# Substitutions in a minibinder against a Wolbachia ankyrin repeat protein

The target is an ankyrin repeat domain-containing protein from unclassified Wolbachia.

Target sequence: MNRFVTPQYFYRLINFRDQSSESTLLHQAVISNNTDAIEALLKYGANPLLKNKEGNIPLDLAQGNAREALIQSMKDQAQSKKKKVLDVIV

Starting binder sequence: SEKALVRVILKNLFSNNKEGLKKLYENGKLKEFLEKLDEEDAKIVEKIFEAFKKNPNGDPDALVDIVEEALKGEDPREVIIAALLLRFELNAQQ

This is the structural model for those sequences.
């Protein structure tokens, strides 16, 4: 059996929603106030704009330190993505 | 950190996907799933199920601690991949 985890497949894996709640791992990290997990999830390609069953994105659920970590990590990933595009476009 | 990501995935398995874990093991489909995996990923999944089987209704945080200890010799990036593949299997095929 030949099984490869491509970047596209990994993106599907890390963003997959739980069947009952439709929550992503990022929603859960935010609810748990787990700032290290929030940072890691975004670094590994978690999409912060996915809605759970109630229609909430992770930011809608974020409070206190989790909210600040989420916002900062989103800014960091946006800047990293911009730099990557500039490196490709000469 | 990769360790923090491992813990959030394992907690998801033991708290939000508990019934899926039970079904996969009890229906004899675990063997079929393990056959789809690379040898390293299959080993990691087996260790996750070893902990789960001993106390399937246990505290998810305690189960995460048990599994994290059992997997301390593994590359956390491989643990992330294996745990995500398991999570996907529990949620996508039904």
């Amino acid at each position: 059996m030949n099984r490869f985890v491509t970047p596209q497949y990994f993106y599907r894996l890390i963003n997959f929603r739980d069947q009952s709640s439709e929550s992503t791992l990022l929603h859960q990290a935010v609810i748990s106030n787990n700032t290290d997990a929030i940072e890691a999830l975004l670094k590994y390609g978690a999409n912060p704009l996915l809605k759970n069953k109630e229609g909430n994105i992770p930011l809608d659920l974020a409070q206190g330190n989790a909210r600040e970590a989420l916002i900062q990590s989103m800014k960091d990933q946006a800047q990293s993505k911009k730099k990557k595009v500039l490196d490709v476009i000469v | 950190s990769e360790k923090a990501l491992v813990r959030v995935i394992l907690k998801n398995l033991f708290s939000n996907n508990k019934e899926g874990l039970k079904k996969l093991y009890e229906n004899g489909k675990l063997k079929e799933f393990l056959e789809k995996l690379d040898e390293e990923d299959a080993k990691i999944v087996e260790k996750i199920f070893e902990a789960f089987k001993k106390n399937p209704n246990g505290d998810p945080d305690a189960l995460v601690d048990i599994v994290e200890e059992a997997l301390k010799g593994e590359d956390p990036r491989e643990v992330i991949i294996a745990a995500l593949l398991l999570r996907f299997e529990l949620n996508a095929q039904q």

All structures and binding effects here are computational predictions, not experimental measurements.

## Design 1: Glu35 to Lys

The starting binder is the first working design. What does changing its Glu35 to Lys, in helix 2, do?

Prediction: Predicted binding is about the same. Neither side chain keeps a contact with the target, which probably explains why the charge reversal matters so little. Glu35 stays.

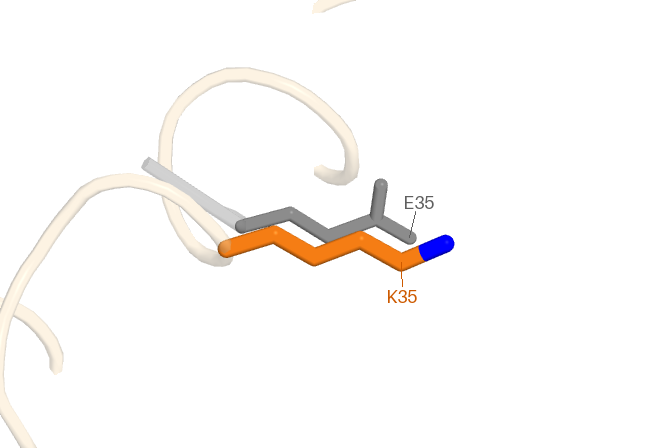
Binder Glu35 to Lys, with the old side chain gray and the new one orange; target residues, blue in close-ups, are too distant to appear. These views use one predicted model apiece and draw its polar contacts as dashes; the text goes by what most predictions agree on, which may be fewer bonds.

## Design 2: Ala4 to Ser

How does the binder fare with Ala4 to Ser in helix 1?

Prediction: The substitution is computed to be neutral. Serine rests against target Asp36 and Ala37 as alanine does, suggesting room for a small hydroxyl but no reward for it. Ala4 stays.

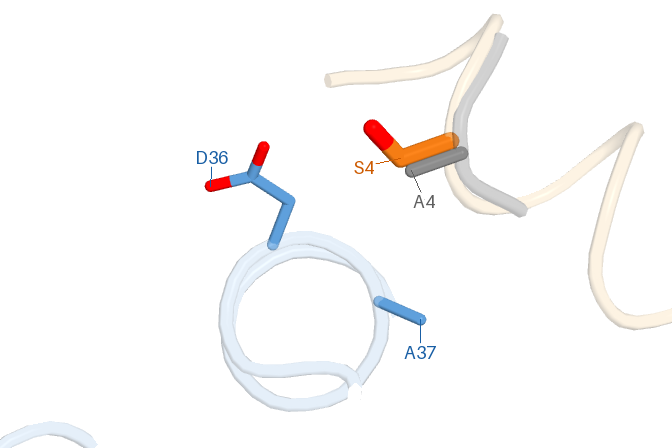
Binder Ala4 to Ser beside target Asp36 and Ala37.

## Design 3: Ala4 to Glu and Asn17 to Tyr

What follows from combining Ala4 to Glu with Asn17 to Tyr, both in helix 1?

Prediction: This is a far poorer predicted binder, and the pair is dropped. Binder Tyr17 packs against target Asp18, which asparagine only grazes, but Glu4 loses alanine's contacts with target Asp36 and Ala37. A longer, negative side chain beside an aspartate is a plausible cause, though neither substitution is tested alone.

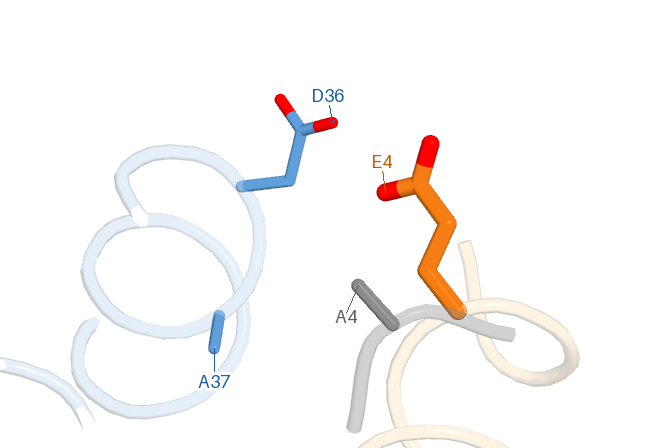
Binder Ala4 to Glu beside target Asp36 and Ala37.

## Design 4: Ala92 to Ser

Does Ala92 to Ser, in helix 5, change anything?

Prediction: The design is a comparable predicted binder. Neither residue engages the target steadily, so the hydroxyl appears to have no partner there. Ala92 stays.

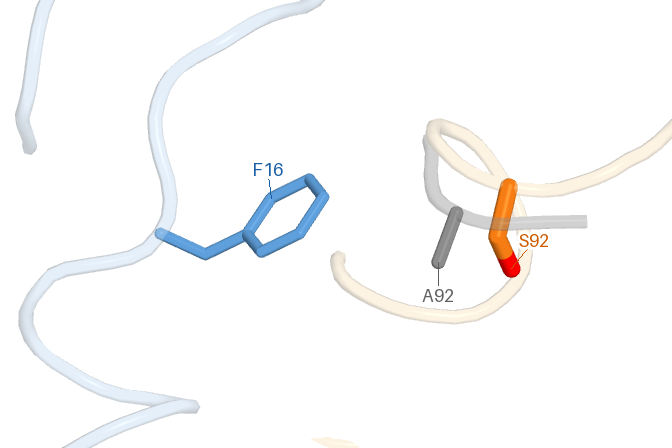
Binder Ala92 to Ser with target Phe16.

## Design 5: Leu37 to Ile and Asp38 to Ser

What is the effect of Leu37 to Ile and Asp38 to Ser in the loop after helix 2?

Prediction: Together they are computed to be neutral. The old residues have no lasting target contact, and the new ones merely brush target Met1, probably too lightly to matter. Neither is kept.

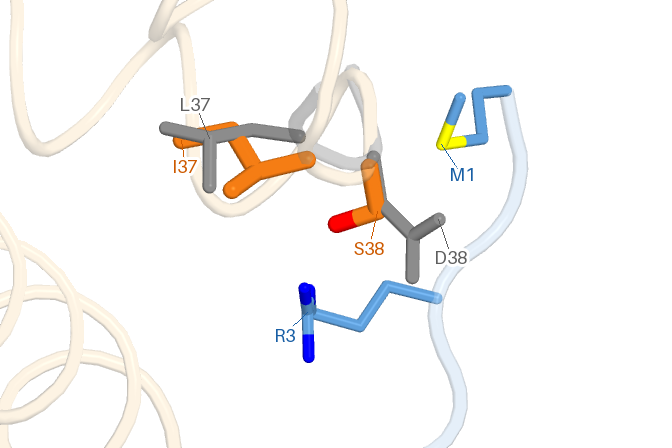
Binder Leu37 to Ile and Asp38 to Ser with target Met1 and Arg3.

## Design 6: Ile9 to Leu and Leu84 to Met

How do Ile9 to Leu in helix 1 and Leu84 to Met in helix 5 fare together?

Prediction: The pair is computed to be strongly unfavorable and is discarded. Binder Leu9 meets target Leu25 more fully, and Met84 retains leucine's contacts with target Phe10, Leu13 and Ile14, so local contacts do not explain the drop.

Elsewhere, despite some gains, binder Asn12 loses its hydrogen bond to target Asp18, while binder Val8 and Phe88 part from target Ala29 and Leu13, respectively. The new shapes may shift how the helices sit, but neither substitution can be singled out.

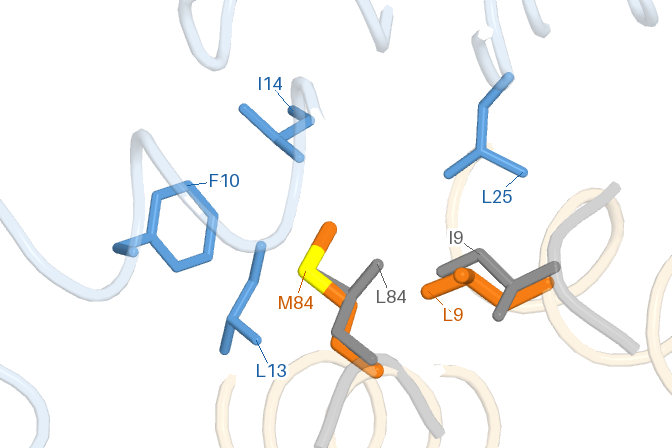
Binder Ile9 to Leu and Leu84 to Met with target Phe10, Leu13, Ile14 and Leu25.

## Design 7: Ala4 to Gly and Leu5 to Gly

What happens with Ala4 to Gly and Leu5 to Gly in helix 1?

Prediction: The result is a far poorer predicted binder and is not kept. In the working design, Ala4 lies against target Asp36 and Ala37, and Leu5 against target Leu41 and Tyr44. The variant cannot be placed reliably, so its contacts are unknown. Glycines remove those side chains and probably loosen the helix too.

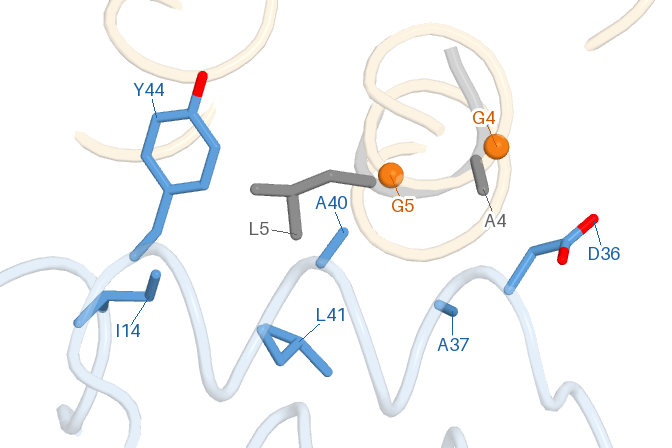
Binder Ala4 to Gly and Leu5 to Gly, laid onto the earlier pose, with target Asp36, Ala37, Leu41 and Tyr44.

## Design 8: Glu2 to Asp and Asn17 to Tyr

What follows from combining Glu2 to Asp with Asn17 to Tyr, both in helix 1?

Prediction: This is a better predicted binder and becomes the working design. Binder Asp2 preserves glutamate's hydrogen bond and packing with target Tyr44. Binder Tyr17 packs against and hydrogen-bonds to target Asp18, which asparagine hardly reaches. Binder Ser1 also gains a backbone hydrogen bond with target Asp36, while binder Leu5 and Ile9 gain contacts with target Ala40 and Leu25, respectively.

The shorter acid and longer tyrosine may together seat the helix more closely, though their shares cannot be separated. Tyr17 is tolerated here, which points toward Glu4 as the trouble in design 3.

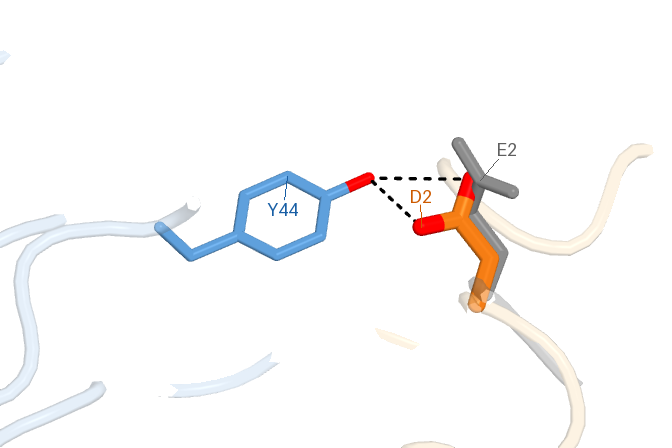
Binder Glu2 to Asp beside target Tyr44.

## Design 9: Glu39 to Pro

How does the new working design respond to Glu39 to Pro in helix 3?

Prediction: Computed binding is essentially unchanged. Neither residue holds a target contact, although neighboring binder Asp38 now meets target Phe4. Proline is often tolerated at the start of a helix, which may apply here. Glu39 stays.

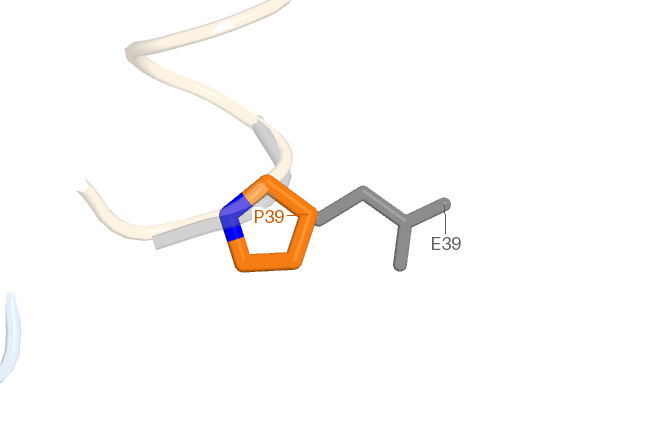
Binder Glu39 to Pro, with no target residue close enough to draw.

## Design 10: Arg77 to Lys

What does Arg77 to Lys do in helix 5?

Prediction: The exchange is computed to be neutral. Both positive side chains only skim target Tyr44, so little seems to depend on which is present. Arg77 stays.

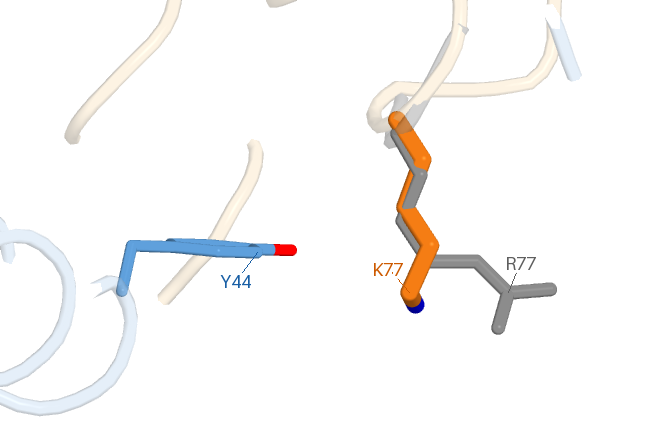
Binder Arg77 to Lys near target Tyr44.

## Design 11: Asp38 to Thr

Does the loop substitution Asp38 to Thr make a difference?

Prediction: It gives a similar predicted binder. Aspartate grazes target Met1 and Asn2, and threonine only the latter. As in design 5, this position looks peripheral. Asp38 stays.

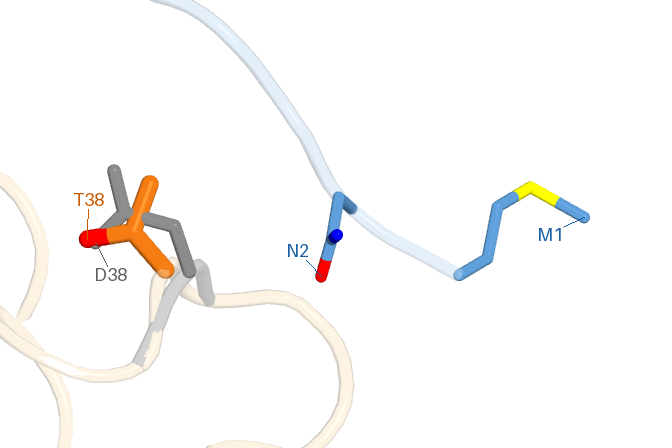
Binder Asp38 to Thr near target Met1 and Asn2.

## Design 12: Asp2 to Asn

What is the effect of Asp2 to Asn in helix 1?

Prediction: Predicted binding holds level. The amide keeps both the hydrogen bond and the packing with target Tyr44, suggesting that this contact needs no negative charge. Asp2 stays.

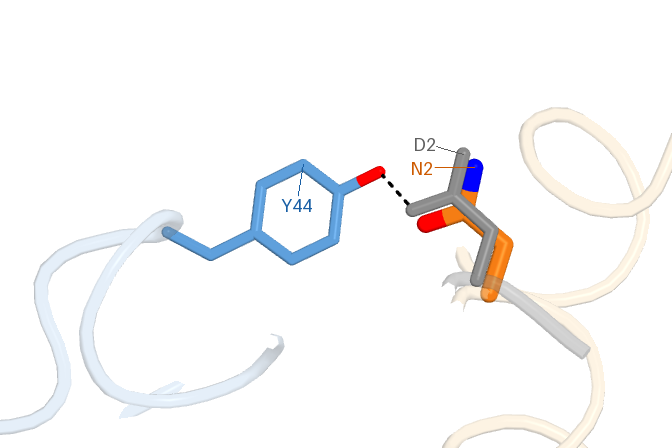
Binder Asp2 to Asn beside target Tyr44.

## Design 13: Phe88 to Arg

How does the binder fare with Phe88 to Arg in helix 5?

Prediction: The substitution is computed to be unfavorable. Arginine keeps phenylalanine's contacts with target Leu13 and Phe16 and adds a hydrogen bond to target Tyr9. However, binder Ser1, Ala4 and Leu5 lose their respective contacts with target Asp36, Ala37 and Ala40. Fitting a long, charged group onto this hydrophobic patch may disturb helix 1. Phe88 stays.

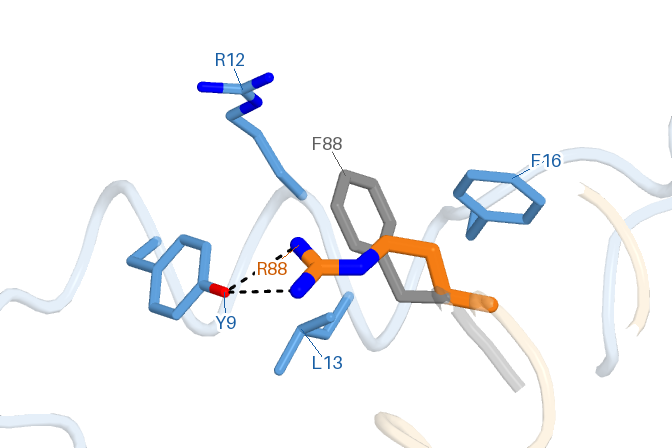
Binder Phe88 to Arg with target Tyr9, Arg12, Leu13 and Phe16.

## Design 14: Phe88 to Gln

What about Phe88 to Gln at the same position?

Prediction: This one is computed to be neutral. Glutamine keeps the contact with target Leu13 and trades target Phe16 for packing and a hydrogen bond with target Tyr9. A ring thus seems dispensable, and arginine's cost more likely reflects charge or length than polarity alone. Phe88 stays.

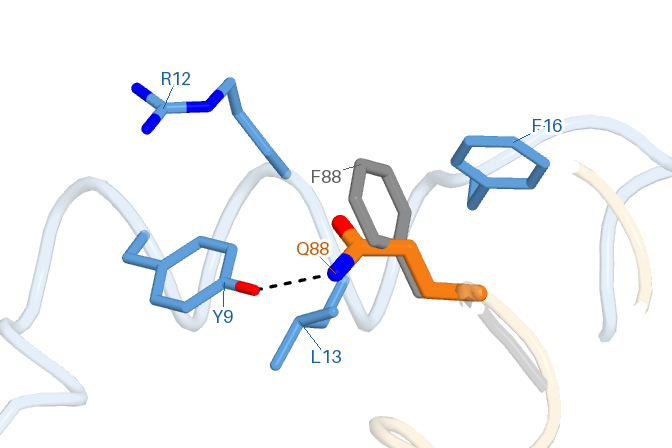
Binder Phe88 to Gln with target Tyr9, Arg12, Leu13 and Phe16.

## Design 15: Asp2 to Gly and Leu37 to Tyr

What happens when Asp2 to Gly in helix 1 accompanies Leu37 to Tyr in the loop?

Prediction: The design is a poorer predicted binder and is set aside. Binder position 37 has no stable target contact either way. Binder Gly2 gives up target Tyr44, and neighboring Ser1 and Leu5 lose target Asp36 and Ala40, respectively. Glycine is therefore the likelier cause, though it is not tested alone.

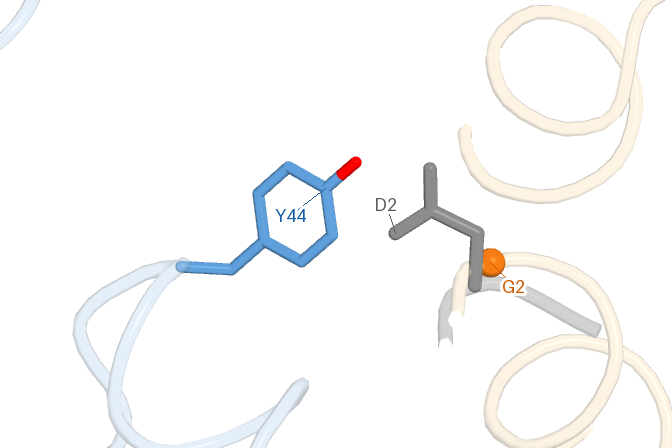
Binder Asp2 to Gly with target Tyr44.

## Design 16: Val8 to Phe

What does Val8 to Phe do in helix 1?

Prediction: The substitution is computed to be favorable and joins the working design. Valine's packing at this stage is limited to target Ala37, whereas the ring also reaches target Leu25, Gln28 and Ala29. Covering this largely nonpolar surface apparently outweighs the losses: hydrogen bonds from binder Ser1 and Asn12 to target Asp36 and Asp18, respectively, and binder Ala4's contact with target Ala37.

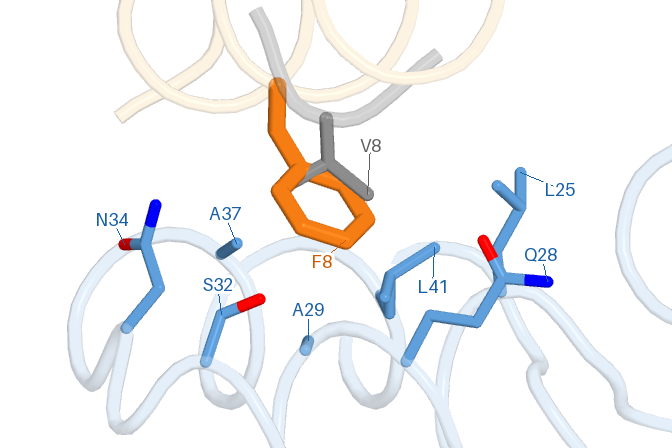
Binder Val8 to Phe among target Leu25, Gln28, Ala29, Ser32, Asn34, Ala37 and Leu41.

## Design 17: Ser1 to Met and Asp2 to Phe

How do Ser1 to Met and Asp2 to Phe fare at the binder's amino terminus?

Prediction: They yield a poorer predicted binder and are not kept. Serine only brushes target Asp36 and Ala40, while methionine packs against target Ala40 and Lys43. Binder Phe2 still touches target Tyr44 but lacks aspartate's hydrogen bond. Binder Asn12 also loses its hydrogen bond to target Gln28, and binder Ile80 its contact with target Tyr44. The added nonpolar bulk seems not to repay these losses, though the two substitutions' effects cannot be separated.

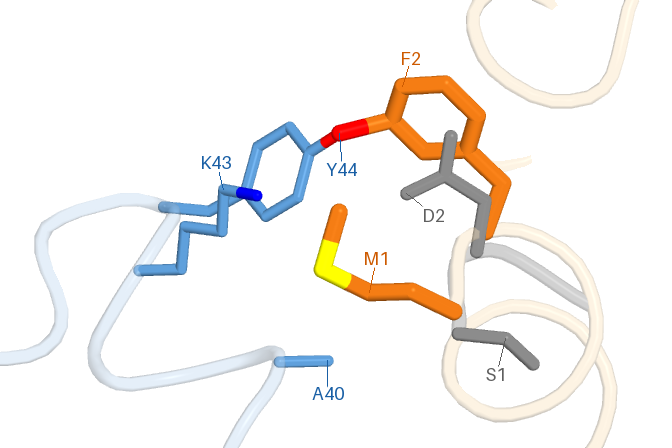
Binder Ser1 to Met and Asp2 to Phe with target Ala40, Lys43 and Tyr44.

## The final design: Glu2 to Asp, Val8 to Phe and Asn17 to Tyr

Design 16 is the best overall, a better predicted binder than the start, with a confidently modelled interface.

Final sequence: SDKALVRFILKNLFSNYKEGLKKLYENGKLKEFLEKLDEEDAKIVEKIFEAFKKNPNGDPDALVDIVEEALKGEDPREVIIAALLLRFELNAQQ

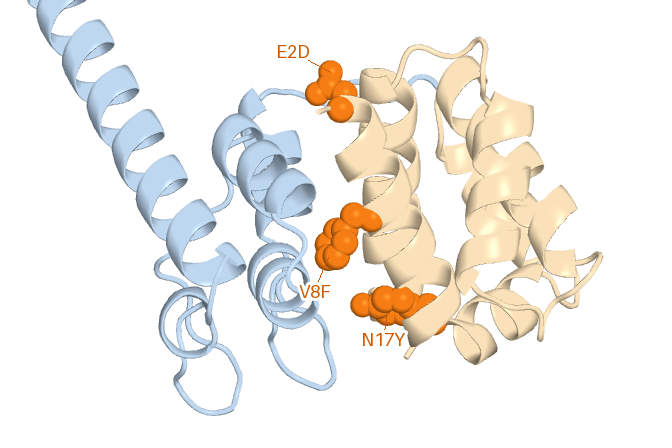
The final complex, with the target pale blue, the binder pale orange and side chains that differ from the start as orange spheres.

## What this target wants from a binder

Binder helices 1 and 5 carry the modelled interface. In helix 1, the predictions favor a short hydrogen-bonding residue, Asp or Asn, at position 2 against target Tyr44, and a small one, Ala or Ser, at position 4 beside target Asp36. They also favor keeping Leu5 against target Ala40, Leu41 and Tyr44, and placing Phe at position 8, the only substitution computed to help on its own. Binder Asn12 supplies a hydrogen bond to target Gln28. Binder Tyr17 comes from a favorable pair, but its contact with target Asp18 is not among those of the final interface.

In helix 5, hydrophobic Ile80, Ile81, Leu84 and Leu85 cover the patch around target Tyr9, Phe10, Leu13 and Ile14, and position 88 accepts Phe or Gln. Binder Arg87 and Asn91, never varied, hydrogen-bond to the target backbone at Phe16 and Gln19.

The predictions disfavor Arg at binder position 88. On evidence from paired substitutions only, they also disfavor Gly or Phe at 2, Glu at 4, glycines at 4 and 5, and Leu9 combined with Met84. Substitutions confined to the periphery leave predicted binding about the same.